Our target is a bacterial protein containing the DUF2256 and DUF3253 domains. The site we are looking at is built from helices, loops and a little strand, and it mixes exposed arginines with small polar residues, glycines and a few nonpolar side chains.

Here is the target sequence: MTPEPKTCRSCGREITWRKKWERNWDEVAYCSAACRSHKISATDRKLEEAIRSLLAARAATSTICPSDAARAVSPDDWRELMEPARRAARRMVDAGEVDITQGGSVVDPSRAKGPIRIRRRP

And here is the starting design, a minibinder of 91 residues: MSLEELLEKVAKILQDNKEEIKKAMKGVPNIRFQVELEPDYVKVRIVKPPKNEEVADVSVFEGRPQVDAEMNILSKKEREALRKLAEKLLQ

Computed backbone of the complex, before any changes:
Amino acid sequence: MTPEPKTCRSCGREITWRKKWERNWDEVAYCSAACRSHKISATDRKLEEAIRSLLAARAATSTICPSDAARAVSPDDWRELMEPARRAARRMVDAGEVDITQGGSVVDPSRAKGPIRIRRRP
Amino acid sequence: MSLEELLEKVAKILQDNKEEIKKAMKGVPNIRFQVELEPDYVKVRIVKPPKNEEVADVSVFEGRPQVDAEMNILSKKEREALRKLAEKLLQ
Repeated sequence: MTPEPKTCRSCGREITWRKKWERNWDEVAYCSAACRSHKISATDRKLEEAIRSLLAARAATSTICPSDAARAVSPDDWRELMEPARRAARRMVDAGEVDITQGGSVVDPSRAKGPIRIRRRP
Repeated sequence: MSLEELLEKVAKILQDNKEEIKKAMKGVPNIRFQVELEPDYVKVRIVKPPKNEEVADVSVFEGRPQVDAEMNILSKKEREALRKLAEKLLQ
């Protein structure tokens, strides 16, 4: 029986067990060397808080775009924060705080392609 | 198409359709458009000042137009107007 998937601490995407991790799966926290070297920064924390704050100011069924959080943190450089904001949203899905939706339907954060929205999980 | 040409096309489409969309969007007379160009999609957000809360967006991803909006906030006519905008972005 293979272990259950776990979530990358950096990008928030799913890590599926592989044989190369047979002896150290409990210690695996990142899906790649790039994610392992990408430490969670103060900006990443600000993006998480921005998502949390923006959603808290809205009805439970309301959504935001990653750019809403990016613009809240850095209005002049928001485009550079788009991928960090998407990563923050995925980590928050894992934490049980939000869902990621497309066209009003909850989607798998690890498989979703294209524009997403973020909704507070009750 | 170059990034500059795409931006000019999107800007012209938005300018040509802004008043029609404003008339179709009840209660949001001062909407603004925010264009988001990403490597794999283009999205036009329709927001209301001063907080720039999104009322709806239209996007093109993998050659397919999409309209997204807050649940039950848009009438059928409002959604159709946005769908037509999304279709123009596809061209």

All structures here are computed, and every effect on binding is an estimate from them that no experiment has checked.

The binder meets the target with its strands and adjoining loops. Its Glu36 and Arg45 face the target helix carrying Ser67, Asp68 and Arg71, while its Tyr41 and Phe61 lie against the target loop around Pro115. Both chains have an Asp68, so I will always say which one I mean. Each mutant is compared with the parent sequence, meaning the best design so far.

We begin with E70Q, which by the model's reckoning is about as good a binder as the parent sequence. In a binder loop, Glu70 rests against target Ser62, hydrogen bonds to the backbone of Thr63 and forms a salt bridge with Arg117. Neutral glutamine keeps only the backbone bond, so the other contacts seem dispensable in this setting. The parent sequence stays.

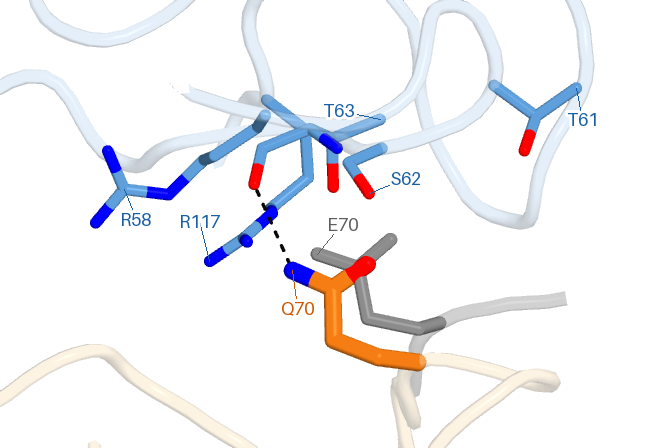
E70Q beside target Arg58, Ser62, Thr63 and Arg117, with the old side chain gray, the new one orange and the target's residues blue. In every panel, a dashed line is a polar contact in that particular model; the text follows the consensus of the predictions, so the two can differ.

After R45V, the predicted affinity for the target is far lower. From the binder's second strand, Arg45 lies against target Cys65, hydrogen bonds to Ser67 and pairs with the target's Asp68. With valine, the binder cannot be placed reliably. A short, uncharged side chain presumably cannot replace those polar contacts, and we keep the arginine.

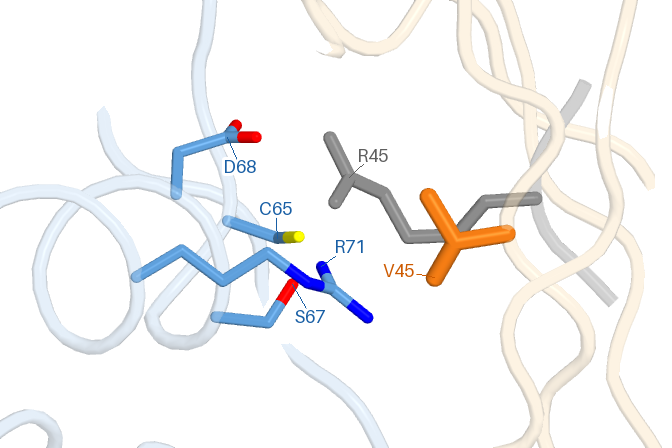
R45V with target Cys65, Ser67, Asp68 and Arg71.

The modeled grip of the E36F+P39V+N72D mutant on the target tightens. On the first strand, binder Glu36 had contacted target Ser67, Arg71 and Trp78. Phenylalanine instead lies against Arg71, whose flat, charged end suits an aromatic ring. Two binder loop positions that had no steady partner also join in: Val39 nestles against target Arg79 and Met82, and Asp72 hydrogen bonds to target Thr61.

The binder shifts as well, and its Glu38 leaves target Arg86 to take over the bonds to Ser67 and Arg71. We cannot divide the credit from this mutant alone. All three mutations go forward in the new parent sequence.

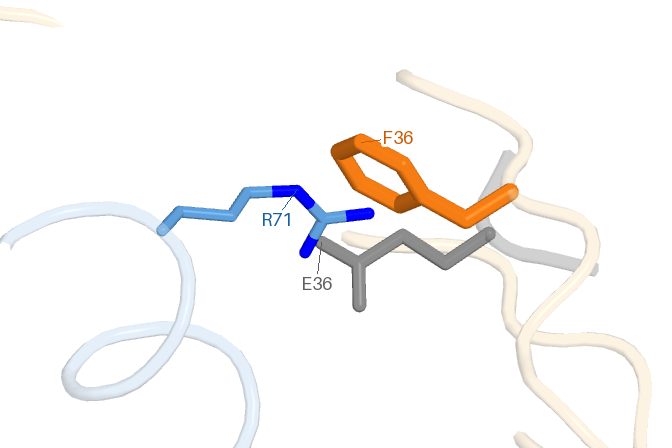
E36F beside target Arg71, with the old binder laid onto the new pose.

Now R32K: essentially no change in predicted binding. Neither arginine nor lysine at this position on the binder's first strand makes a lasting contact with the target, and the charge is preserved. The mutation is not kept.

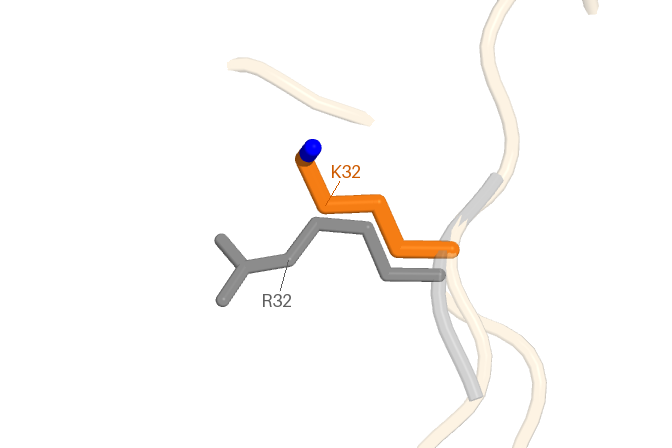
R32K, with no target residue near enough to be drawn.

The binder with D68P is computed to be a far weaker hit than the parent sequence. Binder Asp68, on the fourth strand, hydrogen bonds to the backbone of target Gly103 and leans on Arg117. The mutant yields no trustworthy arrangement of the complex. Proline removes the carboxylate and also lacks the backbone amide hydrogen that strands use for pairing, so either loss could be responsible.

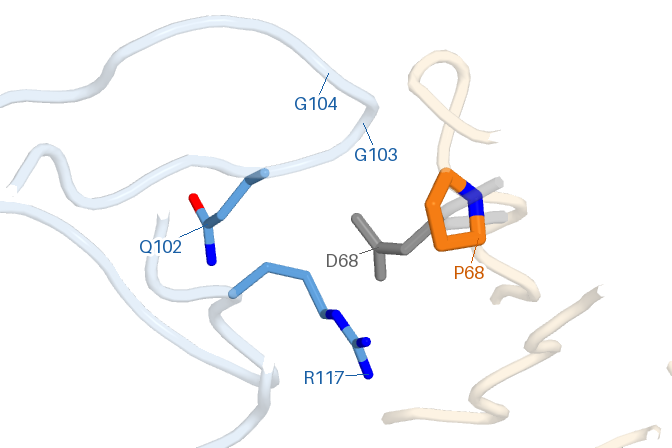
D68P with target Gln102, Gly103, Gly104 and Arg117.

By the model's reckoning, V39M+F61Q+D68Y is a much weaker binder than the parent sequence. Three patches change together: binder Val39 against target Arg79 and Met82, binder Phe61 against target Gly114 and Pro115, and binder Asp68 against target Gly103 and Arg117. No dependable pose emerges. Tyrosine may crowd the glycine loop, and glutamine may cover the proline poorly, but we cannot single out a cause.

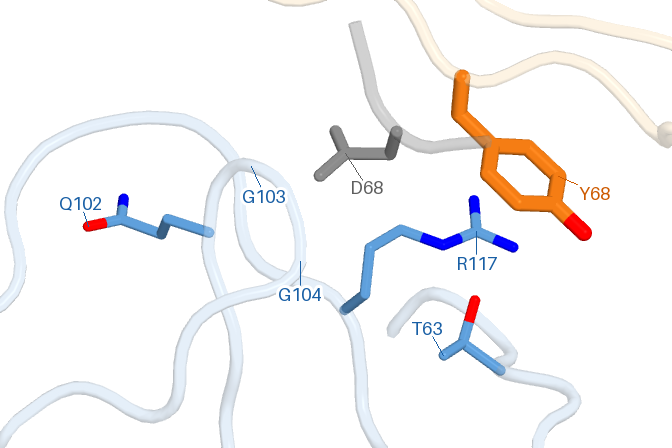
D68Y among target Thr63, Gln102, Gly103, Gly104 and Arg117.

After K43T+Q66Y+D68V, the expected affinity is lower. Threonine on the binder's second strand removes a positive charge near target Arg71 but makes no steady contact itself. On the fourth strand, Tyr66 touches target Gln102 and Pro115, without the hydrogen bond Gln66 made to the Pro115 backbone. Binder Val68 still meets target Arg117 but cannot bond to Gly103, and binder Glu70 also loses its bonds to target Thr63. My reading is that nonpolar contact does not repay the lost hydrogen bonds.

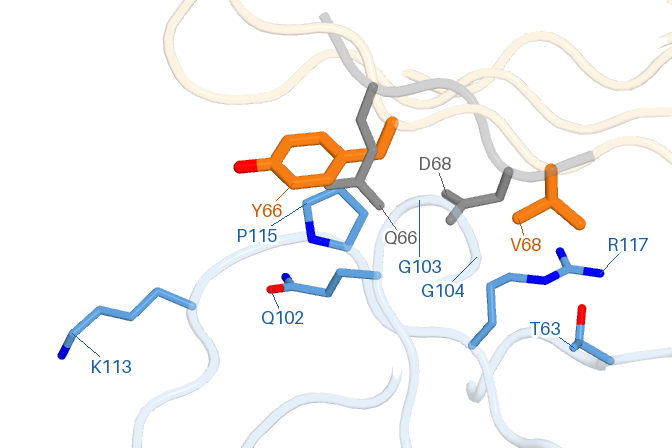
Q66Y and D68V with target Gln102, Gly103, Pro115 and Arg117.

With Q66W, the predicted grip on the target loosens sharply. Here binder Gln66 changes alone, and the model can no longer settle on a placement. Glutamine both touches target Pro115 and bonds to its backbone, a fit that the bulky, rigid tryptophan probably cannot reproduce. Gln66 stays.

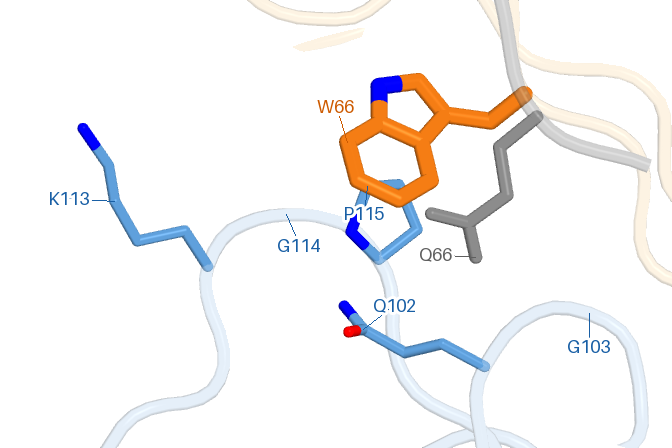
Q66W near target Gln102, Gly103, Lys113, Gly114 and Pro115.

Next, R45D+E54Y+D72F: a worse binder in the prediction. Aspartate at binder position 45 gives up the salt bridge to the target's Asp68. On the third strand, Tyr54 rests against target Arg117, where glutamate had paired with both Arg58 and Arg117. Binder Phe72 exchanges a hydrogen bond to target Thr61 for contact with Thr61 and Ser62. Losing complementary charges is a plausible cost, though the three effects are entangled.

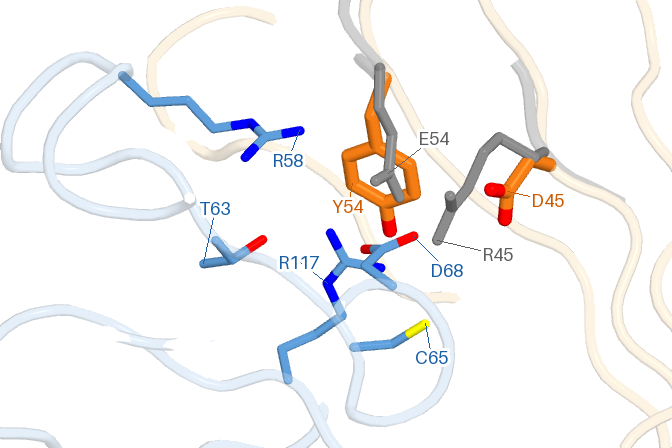
E54Y and R45D with the target's Arg58, Cys65, Asp68 and Arg117.

The binder with F36Y+E38D+E70N is modeled as a far weaker hit than the parent sequence. Its ring at position 36 moves from target Arg71 to Trp78, and its shorter Asp38 pairs with target Arg86 instead of Ser67 and Arg71. Binder Asn70 only grazes target Arg58, with no bonds to Thr63. The salt bridge from binder Arg45 goes too. Shortening two polar side chains may put their partners out of reach, although the tyrosine could also contribute.

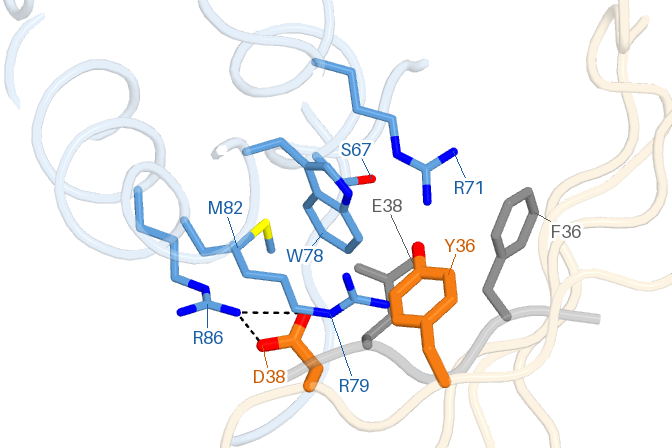
E38D and F36Y with target Ser67, Arg71, Trp78 and Arg86.

The D68A mutant, as the model reckons it, binds far more weakly than the parent sequence. Alanine loses the bond to target Gly103 and merely brushes Pro115 and Arg117. The binder shifts, and even the salt bridge from its Glu38 to target Arg71 disappears. Since alanine keeps an ordinary backbone, this suggests that the aspartate side chain itself helps hold the binder in register.

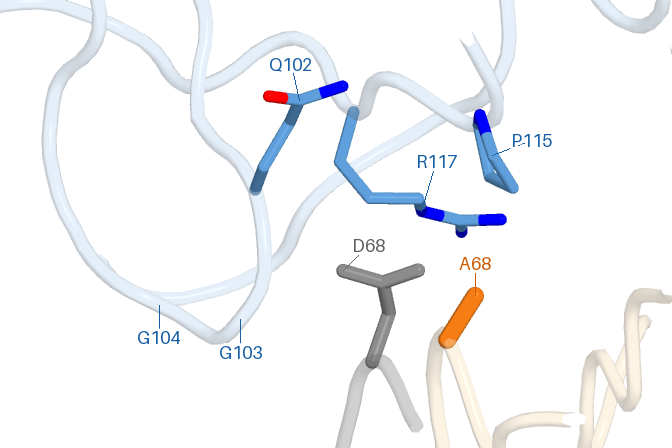
D68A with target Gln102, Gly103, Gly104, Pro115 and Arg117.

After Y41W+F61Y+V67I, the computed affinity is lower. In a binder loop, Trp41 keeps target Pro115 and adds Met82. On the third strand, Tyr61 keeps target Gly114 and Pro115 and adds Lys113. Binder position 67 hardly reaches target Gly103 with either side chain. Binder Glu54 does lose a backbone hydrogen bond to target Arg58, but the contacts do not clearly explain the decline.

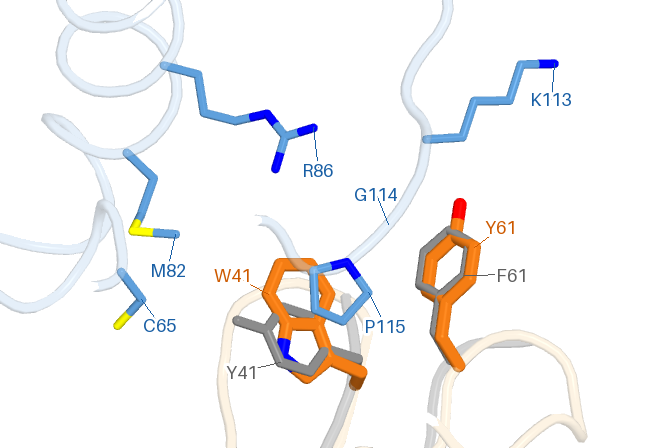
F61Y and Y41W with target Met82, Lys113, Gly114 and Pro115.

Now E70Q returns on the current parent sequence, and the predicted grip tightens greatly. Binder Gln70 keeps its contact with target Ser62 and its bond to the Thr63 backbone, while giving up a further bond to Thr63 and a salt bridge with Arg58. Nearby, binder Asp72 leaves target Thr61 to rest against Ala59 and hydrogen bond to Ser62.

Why should a mutation that made no difference earlier matter now? The parent sequence has since acquired Asp72 and a shifted pose, so removing a neighboring negative charge may let this loop settle better. That is an inference, but the dependence on background is the lesson. This mutant becomes the parent sequence.

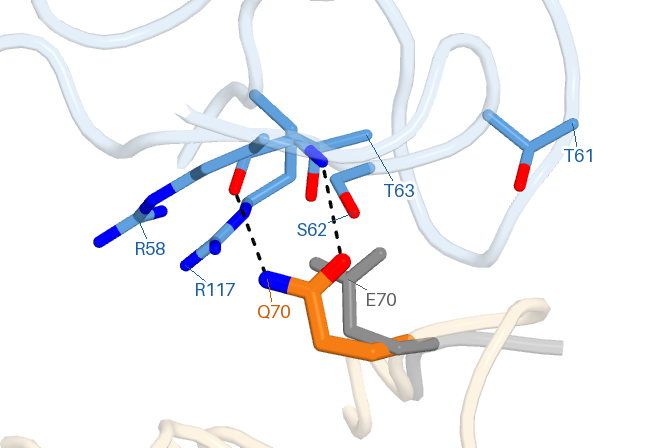
E70Q with target Arg58, Thr61, Ser62, Thr63 and Arg117.

Then V39Y+F61M+D72L: a much worse binder, by prediction. Binder Tyr39 retains target Met82 but loses Arg79, and binder Met61 retains target Pro115 but loses Gly114. Leucine at position 72 cannot hydrogen bond to target Ser62 and only skims Ala59 and Thr61. Binder Phe36 also comes away from target Arg71. The cost may be spread over several of these losses.

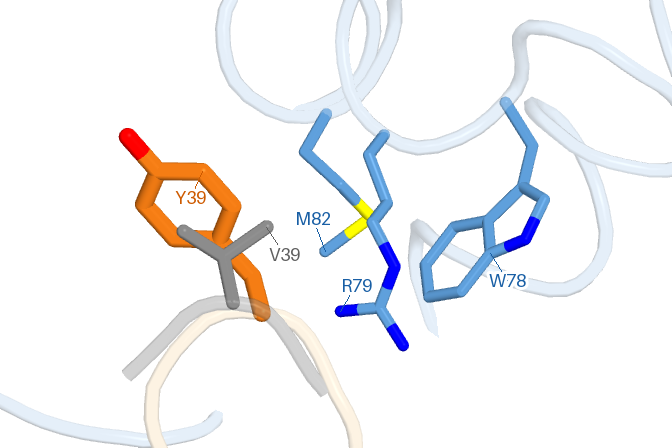
V39Y with target Trp78, Arg79 and Met82.

The binder with S59L is expected to be a weaker hit than the parent sequence. On the third strand, serine and leucine both touch target Pro115, so the larger residue gains no new partner. Meanwhile binder Phe36 loses target Arg71. Perhaps the added bulk nudges the sheet out of position.

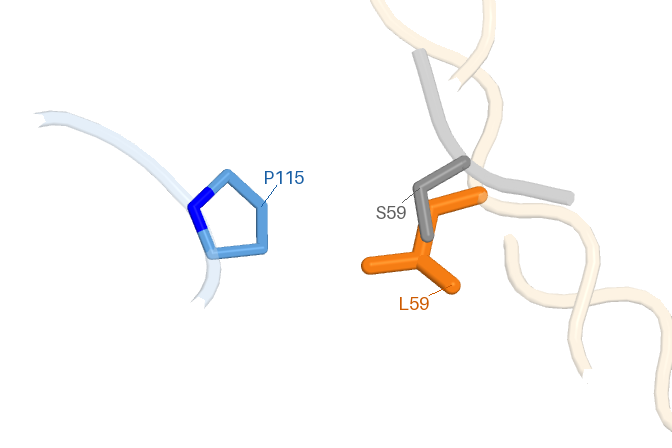
S59L beside target Pro115.

By the model's reckoning, F36E is a far weaker binder than the parent sequence. The restored glutamate forms a salt bridge with target Arg71, but binder Glu38 loses its bonds to both Ser67 and Arg71. This reversal isolates position 36 and supports phenylalanine in this background. Two glutamates probably compete for the arginine, whereas a ring and a glutamate can share it.

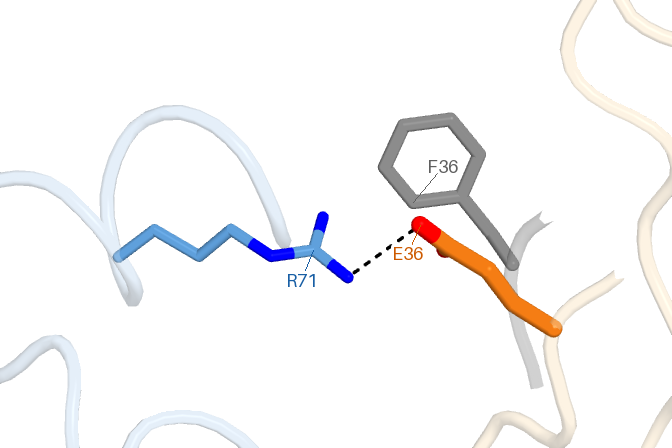
F36E beside target Arg71.

The best design overall is therefore E36F+P39V+E70Q+N72D. It is predicted to bind far better than the starting design, and its interface is modeled with confidence.

Here is its sequence: MSLEELLEKVAKILQDNKEEIKKAMKGVPNIRFQVFLEVDYVKVRIVKPPKNEEVADVSVFEGRPQVDAQMDILSKKEREALRKLAEKLLQ

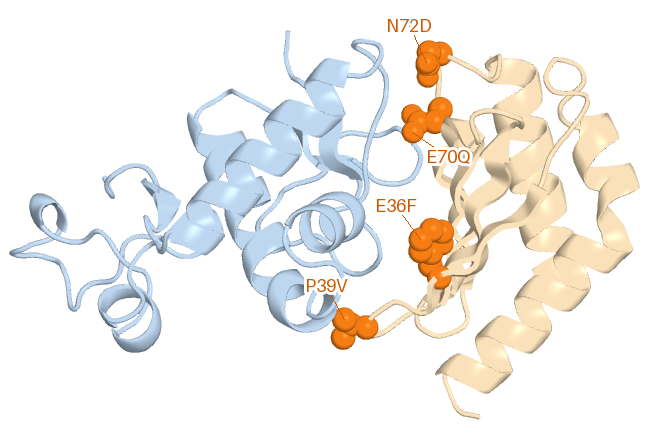
The whole final complex, with the target pale blue, the binder pale orange and the side chains that differ from the start as orange spheres.

So what does this target want from a binder? At target Arg71, the predictions favor phenylalanine at binder position 36 working with glutamate at 38, while a compact valine at 39 meets target Arg79 and Met82. They favor complementary charges, with binder Arg45 facing the target's Asp68, and binder Glu54 and Asp57 facing target Arg117. Around target Pro115, they favor a small serine at 59 and the retained rings of Tyr41 and Phe61, although those rings change only alongside other mutations.

Along the target's loops, the preference is for polar side chains that reach the backbone: binder Gln66 to Pro115, binder Asp68 to Gly103, and a neutral binder Gln70 to Thr63, with Asp72 beside it. The predictions argue against shortening binder Arg45, replacing binder Asp68, adding bulk at 59 or 66, or returning an acid to 36. Above all, they favor well-placed polar contacts over larger side chains that simply touch more of the target.